# Nanobody substitutions against a mycobacterial ABM domain

This site on an ABM domain-containing protein from Mycobacteriaceae poses a mixed chemical problem. Nonpolar leucines and prolines lie beside basic side chains and exposed backbone, so a binder must cover an oily surface while accommodating polar groups.

Target sequence: MTVTVILELRFKPDEVAAGRELMGRALQDTRAFDGNVRTDVLVDEDDEAHWLVYEIWETVEHDQAYRAFRAGEGKLTQLPPLLAAPPVKTRYVTSDI

Starting nanobody: EVQLVESGGGLVQPGGSLRLSCAASGFTLSKYENSWVRQAPGKGLEWIGEIDRHGDTTYNPSLKSLVTISRDNSKNTLYLQMNSLRAEDTATYYCTASLGGFFFFSPGWGYWGQGTTVTVSS

Structure prediction before any mutation:
């Protein structure tokens, strides 16, 4: 069963360019990770510092393996200083409607 | 008045087992992703694993065979079971709760306990 993960990021207004560069490199690893079906960055049309990272994973287990990578070897230590607020991560399932 | 309180630390012999507890007050643990993190003396933070809002667990691969995370929602309490303890497992152990998950175990983000110390020694 696929799962959808949405990661909400709120950058400091003067750090958006740095965020684009950092996330551009980081998401290469994400898109190449086993079980990543797609990863898109959605930018709030009214606030360029407000992003949703939209991810689809083949299974919950694939998502878990990716999160373990980011908690260890793939940790993004340069990301927290660029953010104005703590990230919010939510996992969804696809509705049949 | 949100609080996380770890307990169950202490001195244990190599090869032994220990269960740590983390009691939450002022908020509902199961509405957050809950993690265990440790810091050995003179070292950085090491993520042990997490349990998400749906009860799914994810572990640091290097620790996976030694640890089990569980949560009792009726007691609003998170647990860490550790087995086959070694001297290198000597550390202060922290529980956390956040909405961003394991990306973000910065001490200033999410809720953190004050820690409980585990010493593995003969």
């Amino acid at each position: 069963m696929t799962v959808t993960v949405i990661l909400e990021l709120r950058f400091k207004p003067d750090e958006v360019a740095a965020g684009r560069e950092l996330m551009g490199r980081a998401l290469q690893d994400t898109r190449a990770f086993d079980g990543n079906v797609r990863t898109d960055v959605l930018v709030d049309e009214d606030d360029e510092a407000h992003w949703l990272v939209y991810e689809i994973w083949e299974t919950v287990e694939h998502d878990q393996a990716y999160r373990a990578f980011r908690a260890g070897e793939g940790k993004l230590t340069q990301l927290p200083p660029l953010l104005a607020a703590p990230p919010v991560k939510t996992r969804y399932v696809t509705s049949d409607i | 008045e949100v609080q996380l309180v770890e307990s169950g630390g202490g001195l244990v012999q190599p090869g032994g087992s220990l269960r740590l507890s983390c009691a939450a007050s002022g908020f509902t643990l199961s509405k957050y992703e809950n993690s265990w993190v440790r810091q050995a003396p003179g070292k950085g933070l090491e993520w042990i694993g997490e349990i998400d809002r749906h009860g799914d667990t994810t572990y640091n691969p290097s620790l996976k065979s030694l640890v089990t995370i569980s949560r009792d929602n009726s007691k609003n309490t998170l647990y860490l079971q550790m087995n086959s303890l070694r001297a290198e497992d000597t550390a202060t152990y922290y529980c956390t709760a956040s909405l961003g998950g394991f990306f973000f175990f910065s001490p200033g983000w999410g809720y953190w306990g004050q820690g409980t110390t585990v010493t593995v020694s003969s």

All structures and binding effects are computed, with none measured experimentally. Numbering is sequential along each chain, and residues belong to the binder unless assigned to the target. Each variant is compared with the reference, the best design so far.

## 1. Position 56

Per the model, glycine in place of Asp56 probably lowers affinity. The CDR2 aspartate forms a salt bridge with target Arg91, whereas glycine only grazes target Gln64. Losing the charge pair is the likely cause, although CDR3 contacts also shift.

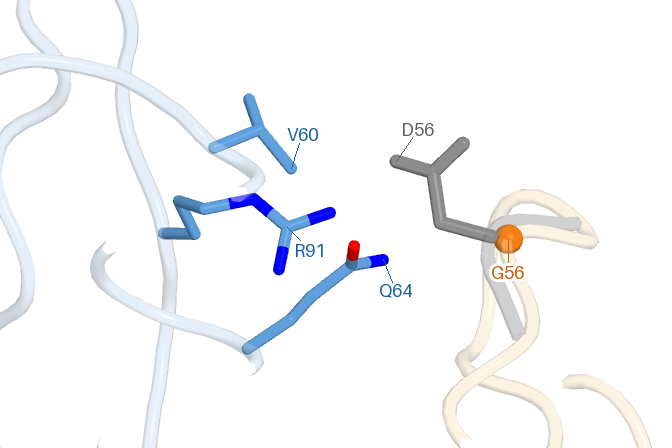
Glycine (orange) in place of Asp56 (gray), with target Val60, Gln64 and Arg91 (blue). These views use one predicted model apiece and draw its polar contacts as dashes; the text counts only contacts that most of the models share.

## 2. Positions 53, 57 and 58

For tyrosine in place of Arg53, arginine in place of Thr57 and phenylalanine in place of Thr58, predicted affinity is compromised. Originally, these CDR2 residues hydrogen-bond to the target, Arg53 to its Lys89 backbone and both threonines to its Gln64. The variant cannot be placed reliably, leaving the cause unresolved.

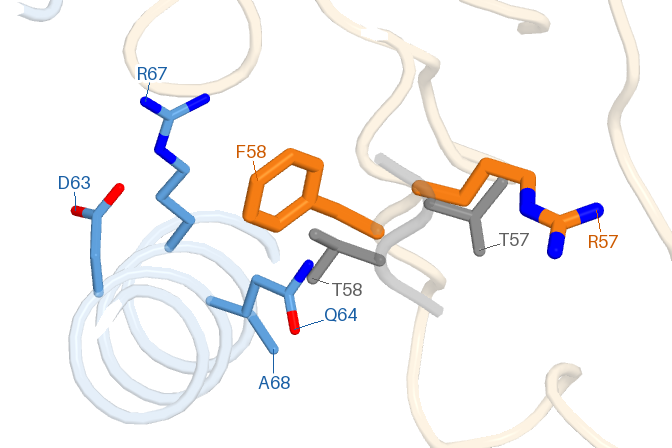
Substitutions to Arg57 and Phe58, with target Gln64 and Ala68.

## 3. Positions 56, 100 and 102

With proline in place of Asp56, glutamate in place of Gly100 and isoleucine in place of Phe102, the nanobody is expected to bind far worse. Its pose is uncertain. Proline cannot retain the salt bridge, and the CDR3 substitutions may disturb Gly100's backbone hydrogen bond to target Pro87.

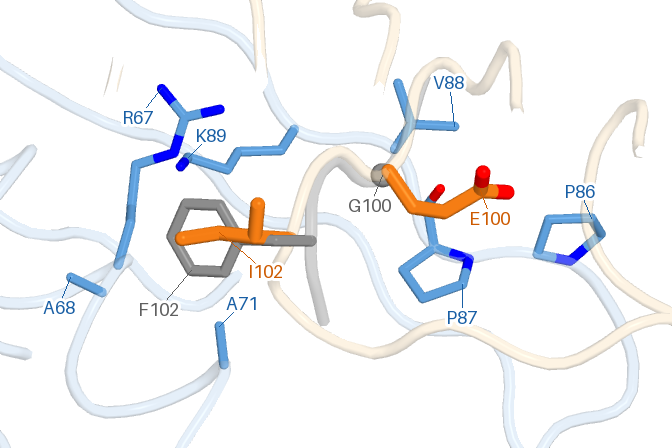
Substitutions to Glu100 and Ile102, with target Ala71 and Pro87.

## 4. Position 104

Tyrosine in place of Phe104 gives computed binding about equal to the reference. The CDR3 phenylalanine rests against target Leu7, Leu79 and Pro87, while the more polar tyrosine keeps only the proline. A new hydrogen bond from His54 to target Arg91 may compensate.

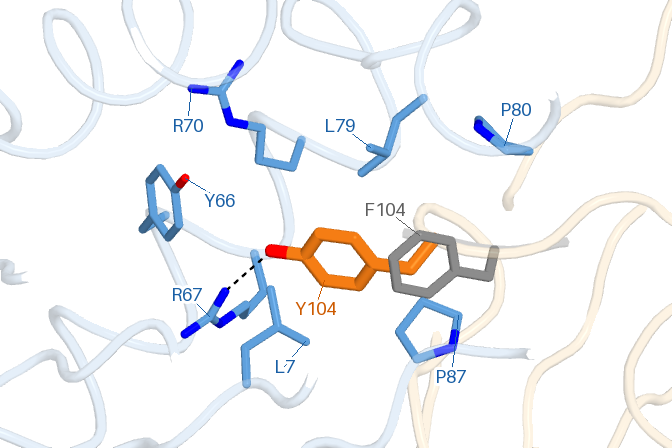
Tyrosine in place of Phe104, with target Leu7, Leu79 and Pro87.

## 5. Positions 33, 101 and 109

Tyrosine in place of each of Glu33, Gly101 and Trp109 reads as a probable loss in modelled affinity. Position 33 loses its salt bridge to target Lys89, and position 109 loses target Leu83, Ala85 and Pro87. Tyr101 gains packing and Tyr109 hydrogen-bonds to the target Pro80 backbone, but apparently these gains fall short.

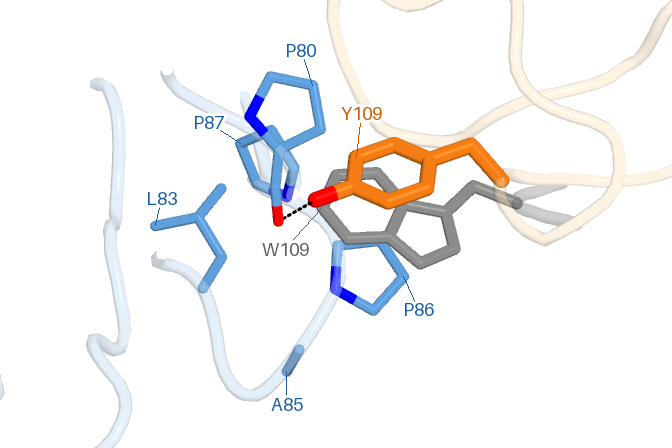
Tyrosine in place of Trp109, with target Pro80, Leu83 and Pro86.

## 6. Position 104

The model suggests that valine in place of Phe104 has little effect on recognition. Valine gives up target Leu7 and Leu79 but lies against target Pro80 and Pro87, so an aromatic ring seems dispensable here. The starting design remains the reference.

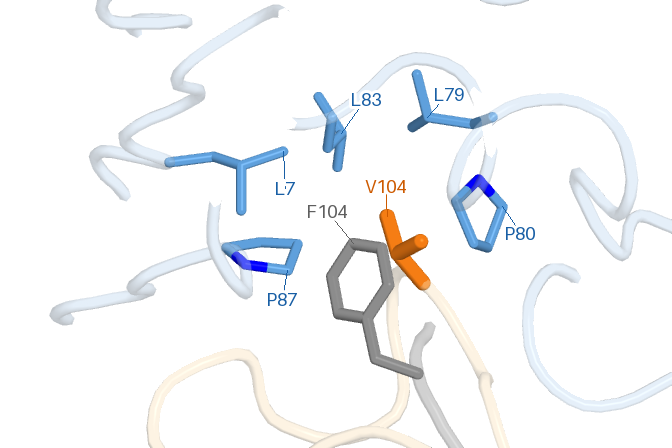
Valine in place of Phe104, with target Leu7, Pro80 and Pro87.

## 7. Positions 58, 103 and 109

Histidine in place of Thr58, leucine in place of Phe103 and threonine in place of Trp109 probably lower affinity sharply, per the model. No dependable pose emerges. Threonine is presumably too small to cover the target loop as tryptophan does, but the other substitutions also alter contact residues and may share the blame.

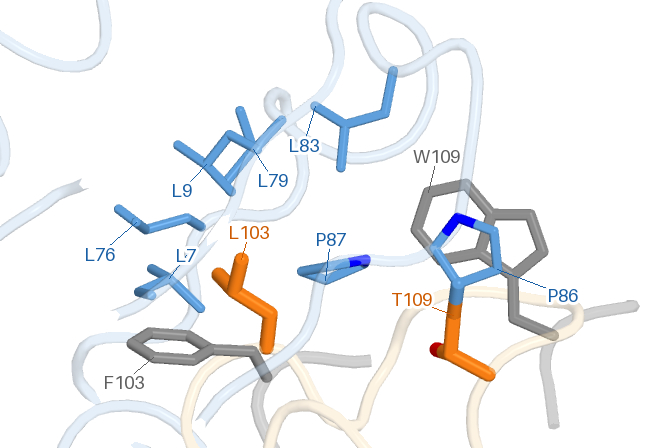
Substitutions to Leu103 and Thr109, with target Leu7, Leu83 and Pro86.

## 8. Position 100

For glutamine in place of Gly100, predicted affinity is essentially unaltered. Packing against target Pro87 replaces the backbone hydrogen bond to that residue, and Phe103 reaches target Leu7. The position appears to have room for a side chain.

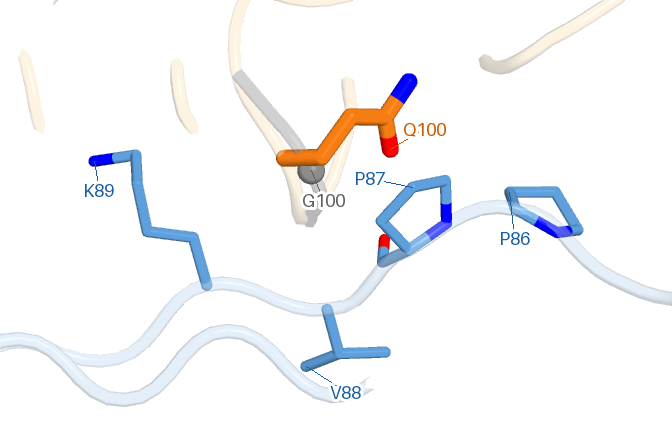
Glutamine in place of Gly100, with target Pro86 and Pro87.

## 9. Position 33

With aspartate in place of Glu33, the nanobody is predicted to be a superior binder. The shorter CDR1 side chain loses the salt bridge and scarcely reaches target Lys89, while Phe103 gains target Leu7. These contacts do not readily explain the improvement. Asp33 is carried forward in the new reference.

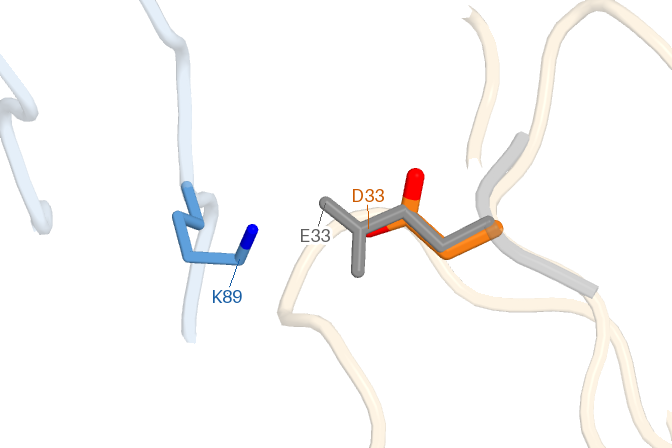
Aspartate in place of Glu33, with target Lys89.

## 10. Position 109

Phenylalanine in place of Trp109 is computed to give binding equivalent to the reference. Both rings cover target Pro80, Leu83, Ala85, Pro86 and Pro87, suggesting that a smaller nonpolar aromatic face suffices. The reference keeps tryptophan.

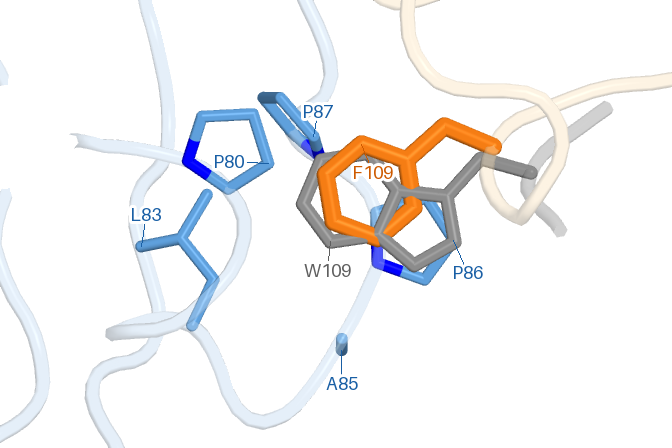
Phenylalanine in place of Trp109, with target Pro80, Leu83 and Pro86.

## 11. Positions 54, 100 and 109

Tyrosine in place of His54, with phenylalanine in place of both Gly100 and Trp109, reads as a probable gain in modelled affinity. Tyr54 retains histidine's packing against target Arg91 and adds a hydrogen bond to its backbone. Phe100 trades a backbone hydrogen bond for contact with target Pro86 and Pro87, whose rings suit aromatic partners. Phe109 covers less than tryptophan and is neutral alone, so the gain plausibly involves the other substitutions. All three enter the reference.

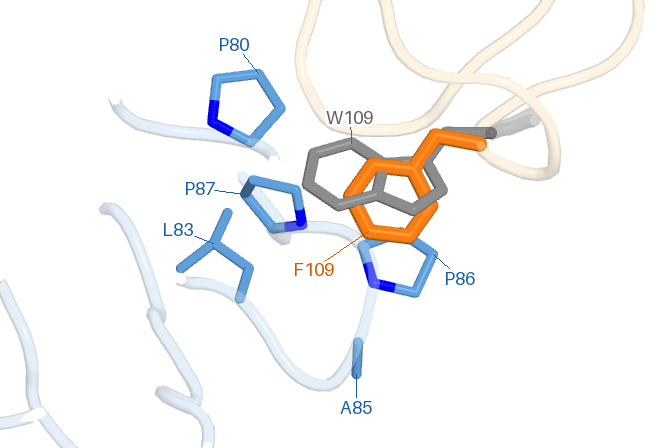
Phenylalanine in place of Trp109, with target Leu83, Ala85 and Pro86.

## 12. Positions 57, 59 and 103

The model suggests that arginine in place of Thr57, aspartate in place of Tyr59 and glutamine in place of Phe103 together hinder recognition. Arg57 preserves the backbone hydrogen bond to target Gln64, and position 59 loses only a marginal contact. Gln103 leaves target Leu7 and lies against target Arg67 and Arg70. Reduced nonpolar burial may contribute, although Phe104 also shifts.

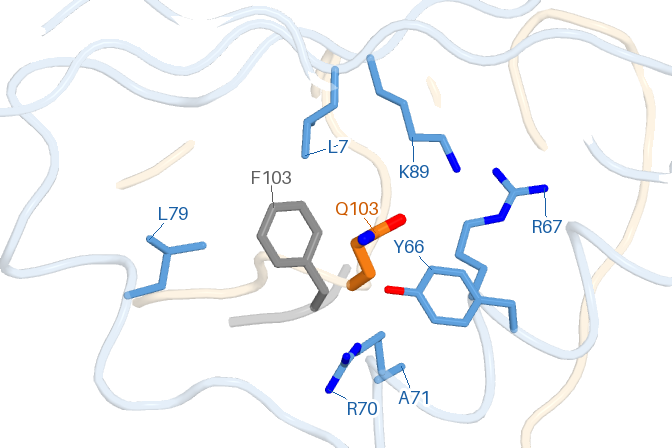
Glutamine in place of Phe103, with target Leu7, Arg67 and Arg70.

## 13. Position 54

Per the model, serine in place of Tyr54 probably lowers affinity greatly. The resulting pose is too uncertain to interpret, but serine is likely too short to reproduce tyrosine's packing and hydrogen bond at target Arg91.

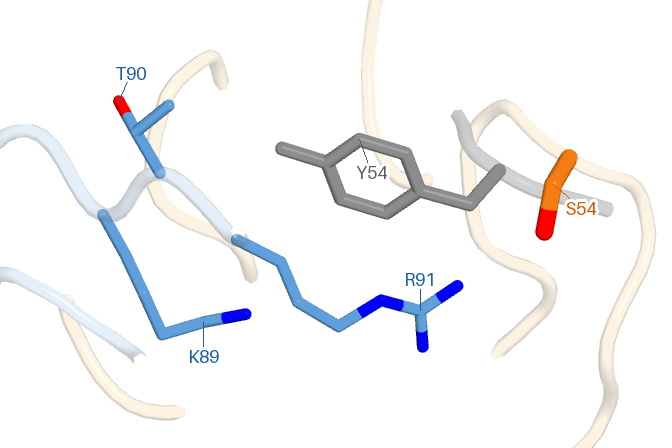
Serine in place of Tyr54, overlaid on the reference pose, with target Lys89, Thr90 and Arg91.

## 14. Position 109

For serine in place of Phe109, predicted affinity is severely compromised. The ring covers target Leu83, Ala85 and Pro86, whereas serine makes no persistent contact. Burial of this nonpolar patch appears to be a major support of the interface.

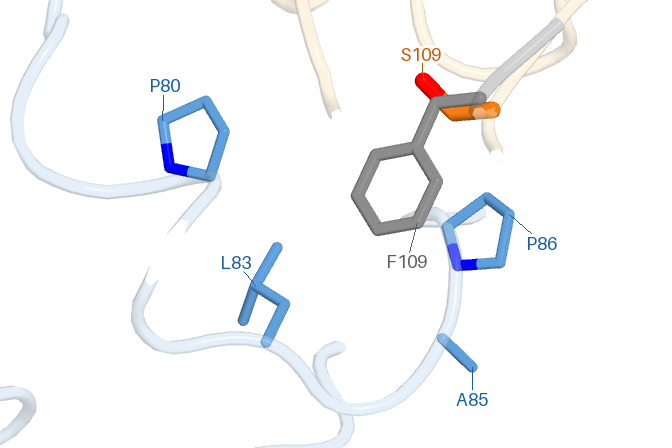
Serine in place of Phe109, with target Leu83, Ala85 and Pro86.

## 15. Positions 102, 105 and 106

With glycine in place of Phe102, leucine in place of Phe105 and aspartate in place of Ser106, the nanobody is expected to bind better. Position 102 stays peripheral, position 105 loses its packing against target Lys75, and Asp106 settles against target Pro80. Elsewhere, Phe103 gains target Leu76 and Leu79, and Leu99 gains target Val88. Trimming bulky neighbours may let CDR3 seat more closely, though no substitution is isolated. This variant becomes the reference.

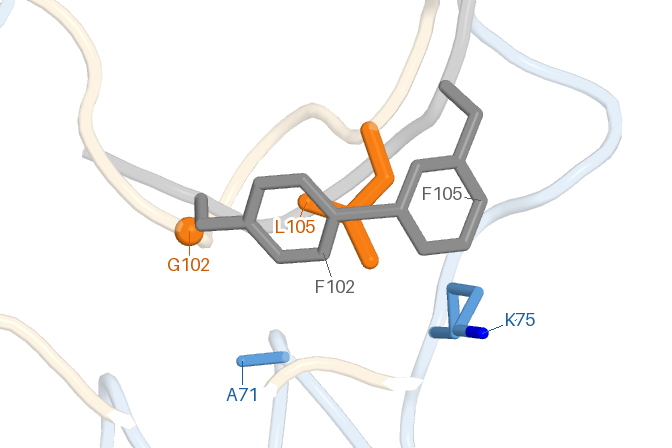
Substitutions to Gly102 and Leu105, with target Ala71 and Lys75.

## 16. Position 56

Serine in place of Asp56 gives worse computed binding than the reference. The salt bridge with target Arg91 becomes a hydrogen bond from a neutral side chain. Together with the glycine result, this suggests that the negative charge itself matters.

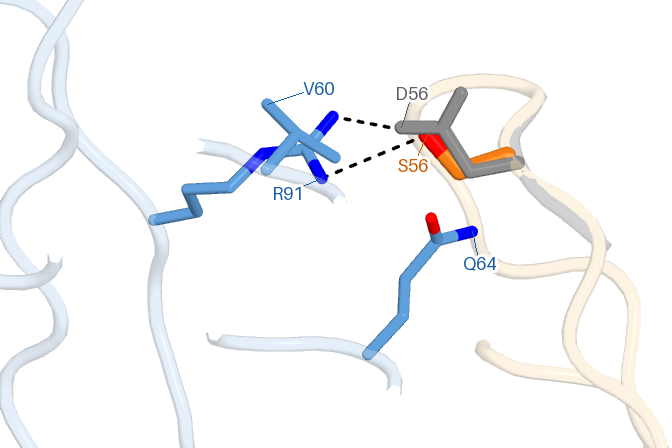
Serine in place of Asp56, with target Val60, Gln64 and Arg91.

## 17. Positions 54, 100 and 109

Histidine in place of Tyr54, serine in place of Phe100 and tyrosine in place of Phe109 amount to a probable loss in modelled affinity. His54 lacks the hydrogen bond to the target Arg91 backbone. Ser100 bonds to the target Pro87 backbone but releases target Pro86, and Tyr109 loses target Ala85. Any of these could contribute.

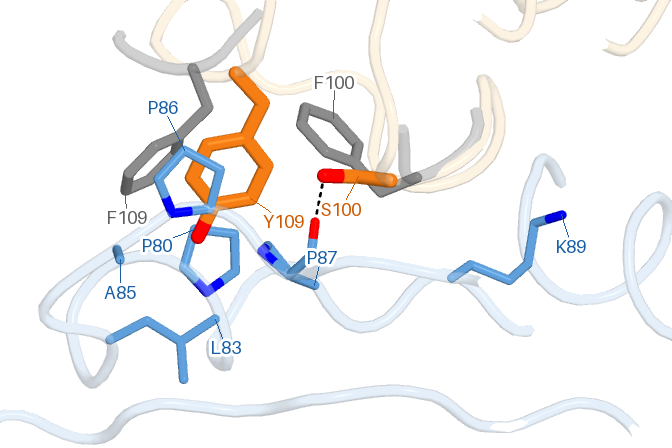
Substitutions to Ser100 and Tyr109, with target Ala85, Pro86 and Pro87.

## 18. Position 104

The model suggests that valine in place of Phe104 enhances recognition. Valine keeps target Pro80 and Pro87 while releasing target Leu79 and Leu83. Phe103 gains target Pro87, although Asp106 and Phe109 lose some packing. The same substitution is neutral in variant 6, so its benefit seems to depend on the intervening changes, perhaps by making room for a reseated Phe103. Val104 joins the reference.

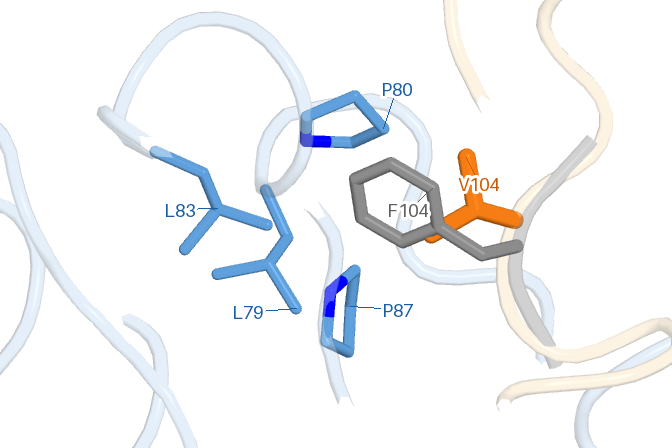
Valine in place of Phe104, with target Leu79, Pro80, Leu83 and Pro87.

## 19. Position 104

Per the model, alanine in place of Val104 probably lowers affinity. Alanine retains target Pro87 but loses target Pro80. Asp106 and Phe109 recover their packing, apparently without making up for valine's missing methyl groups.

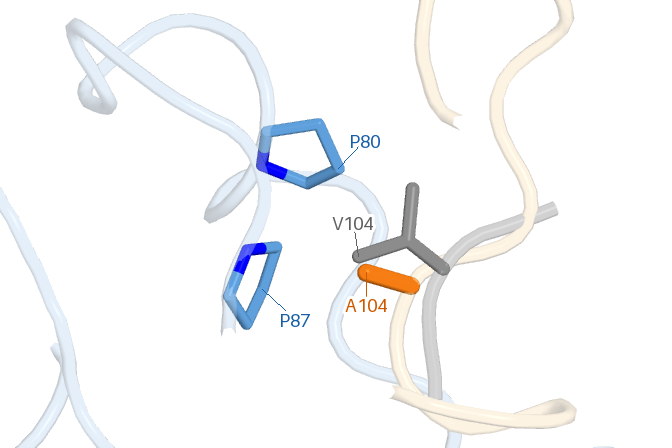
Alanine in place of Val104, with target Pro80 and Pro87.

## Final design and target preferences

Variant 18 is the best overall, with predicted binding far better than the start and a confidently modelled interface. It carries Asp33, Tyr54, Phe100, Gly102, Val104, Leu105, Asp106 and Phe109.

Final sequence: EVQLVESGGGLVQPGGSLRLSCAASGFTLSKYDNSWVRQAPGKGLEWIGEIDRYGDTTYNPSLKSLVTISRDNSKNTLYLQMNSLRAEDTATYYCTASLFGGFVLDPGFGYWGQGTTVTVSS

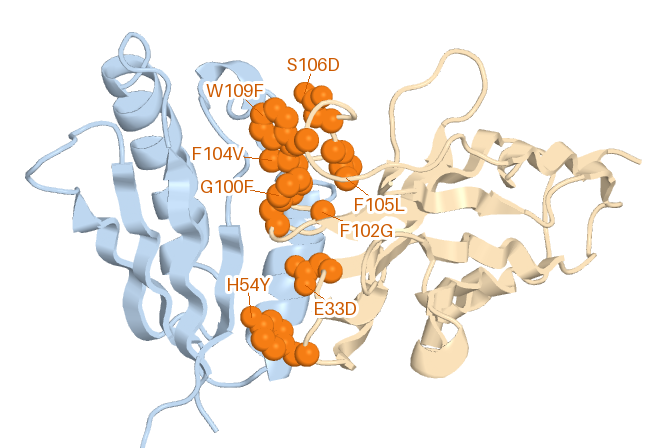
The final complex, with the target pale blue, the binder pale orange and side chains differing from the start as orange spheres.

In CDR2, the predictions favor engaging target Arg91 with a negative charge at position 56 and tyrosine at 54. Arg53 hydrogen-bonds along the same target strand, as does the backbone of Leu99 in CDR3. Thr57, Thr58 and framework Trp47 meet the target's helical surface. None of these supporting residues is tested alone.

In CDR3, the predictions favor nonpolar coverage: Phe103 against target Leu7, Leu76 and Leu79, phenylalanine or tryptophan at 109 over target Leu83 and Pro86, and compact valine at 104 in the remodelled loop. Phe100, Phe103 and the smaller residues at 102 and 105 have support only from combined substitutions. In CDR1, aspartate is preferred to glutamate at 33 for reasons that remain unclear.

The predictions argue against neutralizing position 56, replacing the rings at 54 or 109 with small polar side chains, and trimming position 104 to alanine.